# Antibody substitutions against a methylmalonyl-CoA epimerase

The target is methylmalonyl-CoA epimerase from Gemmatimonadota. The site spans two helical stretches and nearby loops and strands, and the binder is an antibody Fv. All structures and binding changes here are computational predictions, not laboratory observations.

Target sequence: MNGLPLDHVGVAVPSIQESAAIFEPVTGATCSHIEELPEQDVNVAFLGSVELIEPRSDSSPIARFLASHGPGLHHIAYRVADLRETLQHLNTREFQLIDQNPRPGAQGHLVAFIHPKSTGGTLIELVQHVR

Starting antibody: VH: QVQLVQSGAEVKKPGASVKVSCKAFGYTFTYYFMHWVRQAPGQGLEWVGWILINFGITNYAQKFQGRVTMTRDTSISTAYMELSRLRSDDTAVYYCARKWLPRGGLAIWGQGTMVTVSS VL: DIQMTQSPSSVSASVGDRVTIACRASESVYNRLNWYQQRPGKAPQLLIYAASNLQSGVPSRFSGSGSGTDFTLTINSLQPEDFATYYCQQNGNGRYTFGGGTKLEIK

Computed backbone of the complex, before any changes:
């Protein structure tokens, strides 16, 4: 097997509505409805495999990202068949995890993030599609 | 406090250009869109375009393509709108504006800059 | 660009009346429709965003409804300060278009 399939790429933006005008012609996709994720303090929308992420408040992790890095690539997400099992394996290999257990994410899927210290600075999300 | 402060009124002759400034206060200027909207005397609101400050990427209303240029100077937190080949029907108040909430409308407006085009 | 048709262009009403203003887009803008109030000599003020969400500080007598192409602003129990011009505005494709405006006048 040549690795896990790519699920999506997350892009931090100041506003999904305006940013969609930039991304729609480039991706060839129409921007989805905006989904609110209050537990993560973000809103998201998808253009195919691109996830646009905007902050819900000034204290959002995305607001902090924008303040430090500007708009741009935020994370890469890989699809896994069994997220809990994958996290257990990563723990045995001493990866630093942001999320020790699966949690709800966009589109009703289960997600977990690997800490960028274990990946050389890239924020990686693991996504288990639920049904 | 988040505030947008615009340059003063301008009087121009037809065929000239005008450059209006909008200085931003109280937020991280480079990470947001800035919009420009105009209003001719006694008329409705007309969107001119926006600029994504960090990258200088612009999007103009079709009516203004080829005559408007939006720029910024991030060192002084200032956005600019330049309109060239002015006509008398470009006489208007020009506003800069931005969203307060990412999903909101234009909640924060500058005071407006009157541009008068007359012979 | 998406065309916005706002009706009526003017309306006369009395304090206490209920007023409805319509806005139609030339193609679907989903819920990406905002409403503004403008008093003479002042910058516009945002009332409603994303079709039906009340901006902070706006009285609850204002409400918005609709989706797709047809939208409505409703003002219940008009107050003296509500006599102004109202604009709808879409950003369904990341480009903004305003309606022609509705002037609300005292009868």
């Amino acid at each position: 097997m040549n690795g896990l399939p790519l699920d999506h790429v997350g892009v931090a933006v100041p506003s999904i509505q305006e940013s969609a005008a930039i991304f729609e012609p480039v991706t060839g996709a129409t921007c989805s409805h905006i989904e609110e994720l209050p537990e993560q303090d973000v809103n998201v929308a998808f253009l195919g495999s691109v996830e646009l992420i905007e902050p819900r408040s000034d204290s959002s992790p995305i607001a902090r990202f924008l303040a430090s890095h500007g708009p741009g690539l935020h994370h890469i997400a890989y699809r896994v068949a069994d997220l809990r099992e994958t996290l257990q394996h990563l723990n045995t290999r001493e990866f630093q995890l942001i999320d020790q257990n699966p949690r709800p994410g966009a589109q009703g899927h289960l997600v977990a993030f690997i800490h960028p210290k274990s990946t050389g600075g890239t924020l990686i999300e693991l996504v288990q599609h639920v049904r | 406090q988040v505030q947008l402060v615009q340059s003063g009124a301008e009087v121009k002759k037809p065929g000239a250009s005008v450059k209006v400034s909008c200085k931003a206060f109280g937020y991280t200027f480079t990470y947001y869109f800035m919009h420009w909207v105009r209003q001719a005397p006694g008329q409705g609101l007309e969107w001119v375009g926006w600029i994504l400050i960090n990258f200088g990427i612009t999007n103009y209303a079709q009516k203004f393509q080829g005559r408007v240029t939006m720029t910024r100077d991030t060192s002084i937190s200032t956005a600019y709108m330049e309109l060239s080949r002015l006509r008398s029907d470009d006489t208007a108040v020009y506003y800069c504006a931005r969203k307060w909430l990412p999903r909101g409308g234009l909640a924060i407006w500058g005071q407006g800059t009157m541009v008068t085009v007359s012979s | 660009d998406i065309q916005m048709t706002q009706s009526p262009s003017s309306v006369s009403a009395s304090v206490g009346d209920r007023v409805t203003i319509a806005c139609r887009a030339s193609e679907s803008v989903y819920n990406r429709l905002n409403w503004y109030q403008q008093r003479p000599g002042k910058a516009p003020q945002l009332l409603i965003y994303a079709a039906s969400n009340l901006q902070s500080g706006v009285p609850s007598r204002f409400s918005g409804s609709g989706s797709g192409t047809d939208f409505t602003l409703t003002i219940n129990s008009l107050q003296p300060e509500d006599f102004a011009t109202y604009y709808c505005q879409q950003n369904g494709n990341g480009r903004y278009t305003f309606g022609g405006g509705t002037k609300l006048e005292i009868k």

Residues are numbered sequentially along each chain, and the antibody's are marked heavy or light.

## Light Asn93 to Arg

Light Asn93 only grazes target Ala21. With arginine there, the mutant is predicted to bind worse than the starting design. Its placement is uncertain, and the original contact does little to explain the loss.

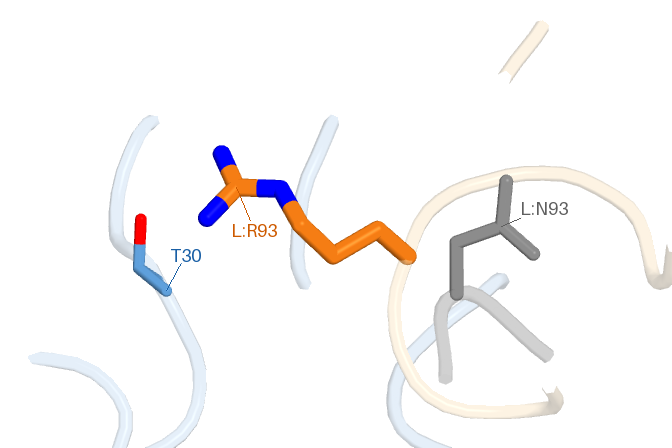
Light Asn93 to Arg near target Thr30, with the old side chain in gray, the new one in orange and the target in blue. The close-ups each come from a single predicted structure, whose polar contacts are dashed; the text goes by what most predictions agree on, which may be fewer bonds.

## Heavy Lys99 to Arg

Heavy Lys99, in CDR-H3, hydrogen-bonds to target Ser15 and Gln17 and forms a salt bridge with Glu18. The substitution is expected to reduce affinity. No reliable structure emerges, but arginine keeps the charge, so its broader tip may be the problem.

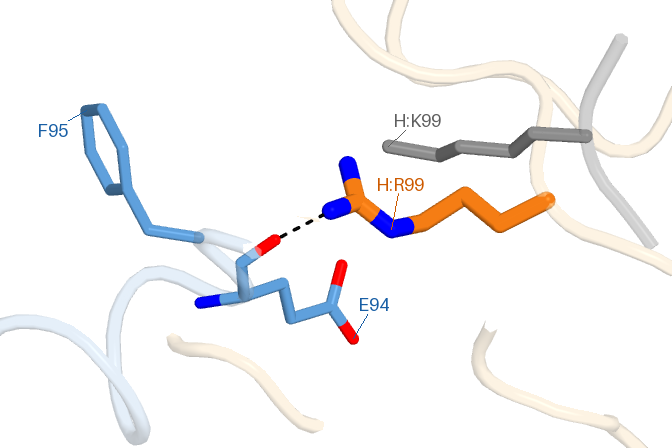
Heavy Lys99 to Arg, with the old binder overlaid on the new pose near target Glu94 and Phe95.

## Heavy Asn54 to Tyr

In CDR-H2, heavy Asn54 rests against target Pro71. The tyrosine mutant comes out ahead in the prediction and becomes the current lead. Its ring covers target Gly70 as well as Pro71, probably because a flat aromatic face suits the exposed backbone of a glycine-proline loop.

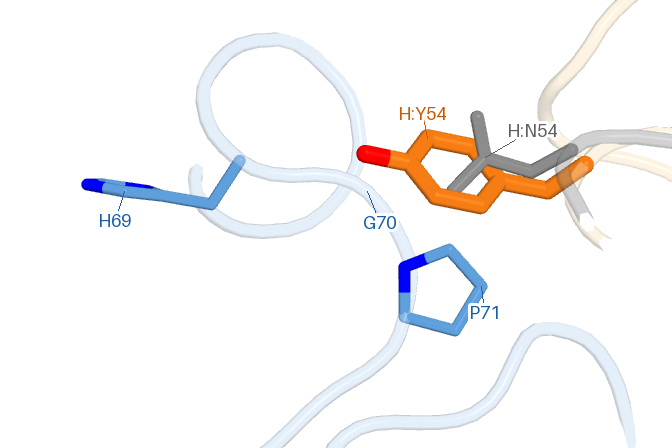
Heavy Asn54 to Tyr beside target His69, Gly70 and Pro71.

## Heavy Phe33 to Arg

Heavy Phe33, in CDR-H1, lies against target Pro14, Ser15 and Glu18. Arginine is predicted to be very damaging, and the complex cannot be modelled with confidence. Although the glutamate offers an opposite charge, this spot seems to need the ring's nonpolar packing.

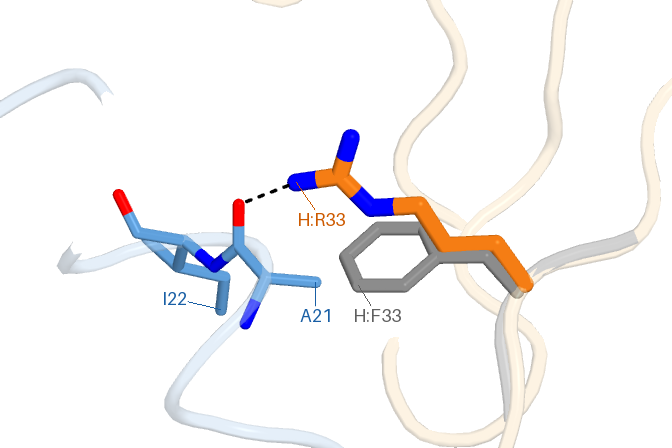
Heavy Phe33 to Arg, with the old binder overlaid on the new pose near target Ala21 and Ile22.

## Heavy Tyr31 to Val and Phe33 to Arg

Heavy Tyr31 contacts target Leu66, Ala67 and Gly70 and hydrogen-bonds to the Ala67 backbone. Here it becomes valine, while arginine again replaces the heavy Phe33 ring. The pair is predicted to bind far worse, with no dependable pose. Arginine alone could account for that, leaving valine's effect unknown.

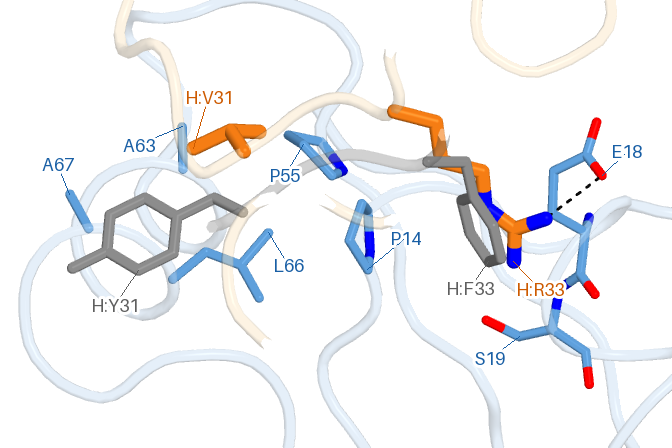
Heavy Tyr31 to Val and Phe33 to Arg, with target Pro14, Glu18, Leu66 and Ala67.

## Heavy His35 to Arg and Pro102 to Tyr

Heavy His35 hydrogen-bonds to target Glu18. Heavy Pro102 sits against target Ser15, Glu54 and Pro55, and its backbone bonds to Ser15. Replacing both is expected to hurt greatly. The new contacts are unresolved; either larger side chain could crowd the interface.

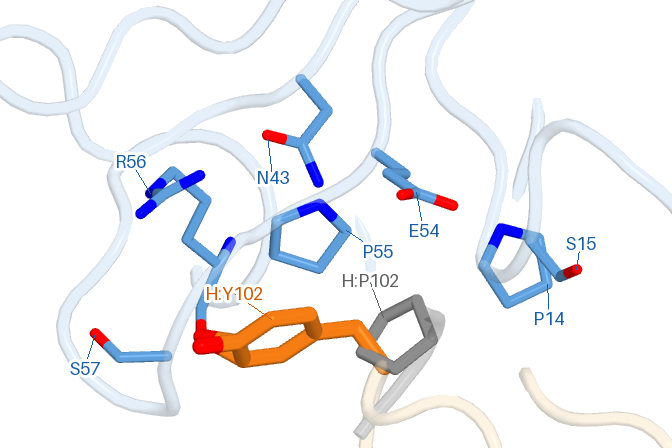
Heavy Pro102 to Tyr among target Pro14, Ser15, Glu54 and Pro55.

## Heavy Tyr54 to Ser

This mutant trades the ring over target Gly70 and Pro71 for a small polar side chain. It comes out far behind the current lead in the prediction. Its geometry is uncertain, but with both serine and asparagine trailing tyrosine, broad coverage of this loop appears to matter.

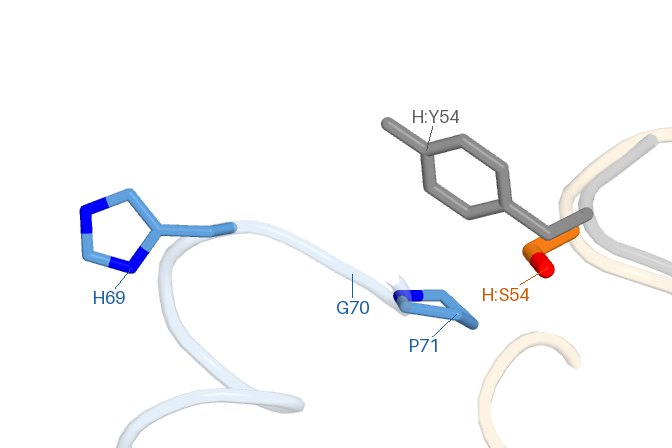
Heavy Tyr54 to Ser beside target His69, Gly70 and Pro71.

## Heavy Arg103 to Tyr

Heavy Arg103, in CDR-H3, touches target Ile34 and forms a salt bridge with Glu36. Tyrosine is predicted to be tolerated, with about the same affinity, and the lead keeps arginine. The ring leans on target Arg56 instead, while heavy Lys99 and light Asn91 lose their hydrogen bonds to target Gln17. The new packing may offset those losses.

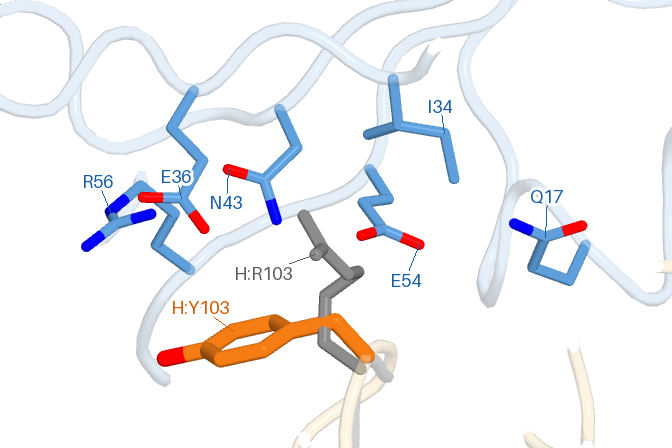
Heavy Arg103 to Tyr with target Gln17, Ile34, Glu36 and Arg56.

## Heavy Phe33 to Asn and Lys99 to Arg

Both original residues contact target Ser15 and Glu18, the phenylalanine through packing and the lysine largely through polar bonds. Changing them together is expected to reduce affinity sharply, and no clear binding mode results. Losing the ring plausibly adds to the penalty already predicted for heavy Arg99.

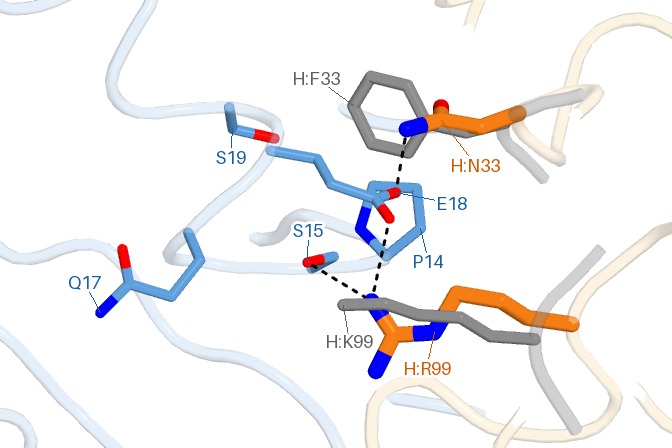
Heavy Phe33 to Asn and Lys99 to Arg around target Pro14, Ser15, Gln17 and Glu18.

## Heavy Arg103 to Asp and light Tyr96 to His

Heavy Arg103 pairs with target Glu36, and light Tyr96 hydrogen-bonds to target Glu18. This mutant is predicted to bind much worse and cannot be placed reliably. Aspartate may repel Glu36, and the shorter histidine may not reach Glu18, but their effects cannot be separated.

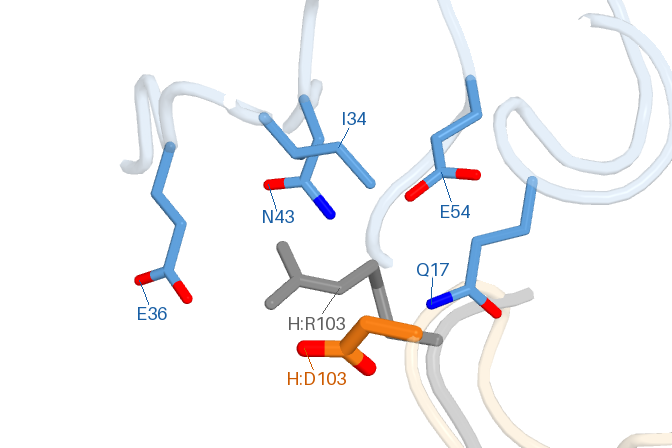
Heavy Arg103 to Asp near target Ile34, Glu36 and Glu54.

## Heavy Tyr31 to Met

Heavy Tyr31, in CDR-H1, meets target Leu66, Ala67 and Gly70, with a hydrogen bond to the Ala67 backbone. Methionine is expected to enhance affinity greatly, and it joins heavy Tyr54 in the current lead.

The hydrogen bond disappears, and the side chain now lies along target Ala63, Leu66 and Ala67. A flexible, nonpolar chain probably fits this hydrophobic helix face better than a rigid ring. Elsewhere, heavy Leu52 gains contact with target Pro14, light Tyr96 settles against target Glu18, and light Arg32 bonds to the backbone of target Ser32.

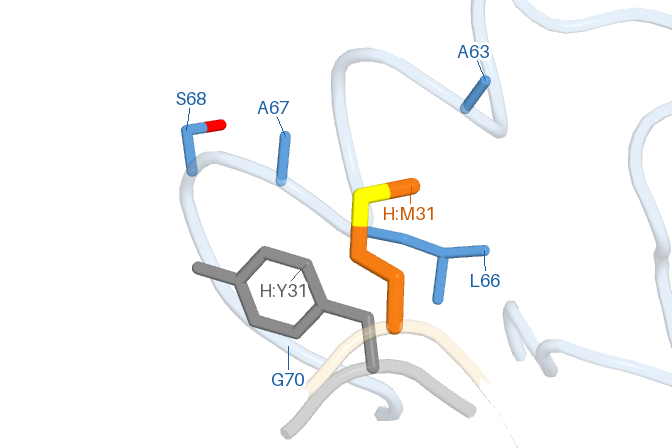
Heavy Tyr31 to Met with target Ala63, Leu66, Ala67 and Gly70.

## Heavy Lys99 to Arg and Arg103 to Pro

Heavy Lys99 engages target Ser15, Gln17 and Glu18, while heavy Arg103 pairs with target Glu36 close to the like-charged Arg56. The double substitution comes out behind in the prediction. Of those partners, heavy Arg99 keeps only Ser15, and heavy Pro103 makes no lasting contact. Heavy Pro102 also loses its hold on target Ser15, suggesting a wider disturbance of the loop's polar network.

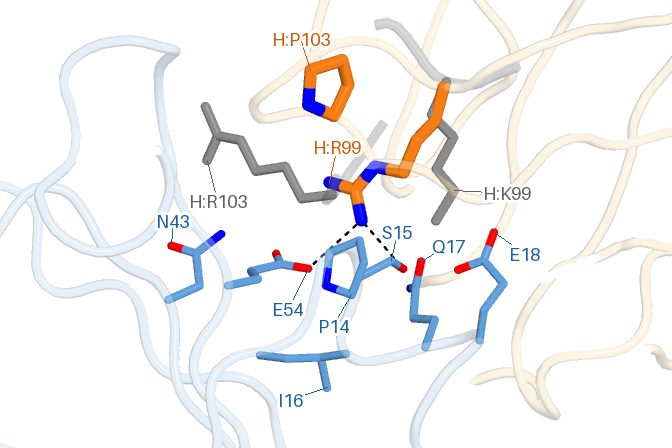
Heavy Lys99 to Arg and Arg103 to Pro with target Ser15, Gln17, Glu18 and Glu54.

## Light Asn93 to Arg on the current lead

In the current lead, light Asn93 of CDR-L3 has no consistent partner on the target. Arginine now leaves predicted binding about unchanged and is not kept. It merely brushes target Gln17 and Ala21, which does not explain why it fares differently in the starting design.

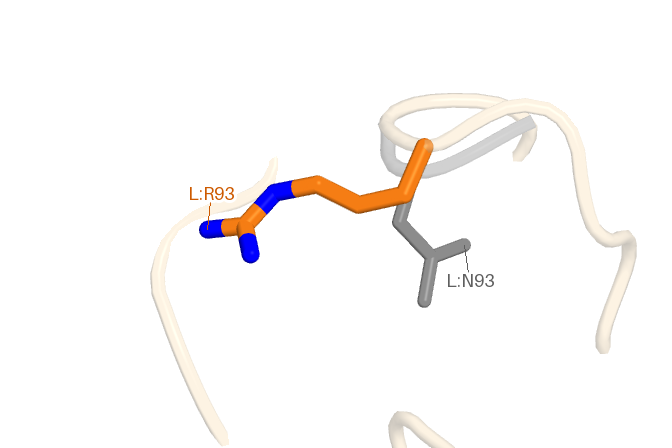
Light Asn93 to Arg, with no target residue near enough to draw.

## Heavy Trp100 to Arg and Pro102 to Gly

Heavy Trp100 makes no persistent target contact, whereas heavy Pro102 touches target Ser15, Glu54 and Pro55. Together the substitutions are predicted to be advantageous, and both enter the current lead.

Heavy Gly102 keeps the backbone hydrogen bond to target Ser15 and adds one to the backbone of Pro14, a residue that heavy Arg100 just skims. Heavy Leu101 now meets target Pro14 and Pro55. Light Arg32 trades its bond to target Ser32 for contact with Gln17, and heavy Lys99 loses its bond to that glutamine. Glycine's flexibility may let the loop settle closer, though neither substitution is tested alone.

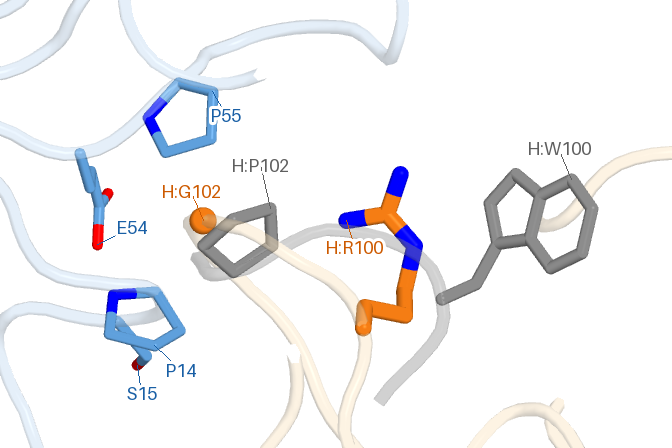
Heavy Trp100 to Arg and Pro102 to Gly beside target Pro14, Ser15, Glu54 and Pro55.

## What this target wants from a binder

The best design of the series carries heavy Met31, Tyr54, Arg100 and Gly102. It is predicted to bind far better than the start, with a confidently modelled interface.

Final antibody: VH: QVQLVQSGAEVKKPGASVKVSCKAFGYTFTMYFMHWVRQAPGQGLEWVGWILIYFGITNYAQKFQGRVTMTRDTSISTAYMELSRLRSDDTAVYYCARKRLGRGGLAIWGQGTMVTVSS VL: DIQMTQSPSSVSASVGDRVTIACRASESVYNRLNWYQQRPGKAPQLLIYAASNLQSGVPSRFSGSGSGTDFTLTINSLQPEDFATYYCQQNGNGRYTFGGGTKLEIK

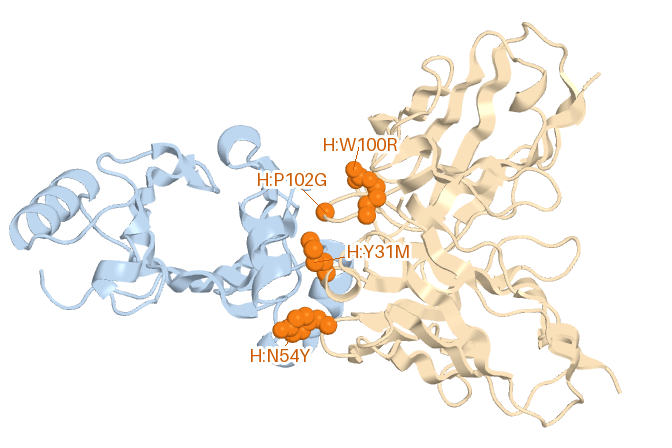
The whole final complex, with the target pale blue, the binder pale orange and side chains that differ from the start as orange spheres.

The predictions favor a polar center around target Glu18, with hydrogen bonds from heavy His35 and light Tyr96, aromatic packing from heavy Phe33 and Trp50, and heavy Lys99 reaching to target Ser15. Around it, they favor a flexible hydrophobic side chain at heavy 31 for the target's Ala63 to Ala67 helix face, and an aromatic ring at heavy 54 for its Gly70 and Pro71. In CDR-H3, heavy Arg100 and Gly102 are favored as a pair, with the loop's backbone bonding to target Pro14 and Ser15. Heavy 103 accepts arginine or tyrosine.

The predictions argue against arginine at heavy 33 or 99, despite the nearby glutamate, and against small polar residues at heavy 54. Paired substitutions that disturb the partners of target Glu18 are also expected to hurt, and arginine at light 93 offers no predicted gain.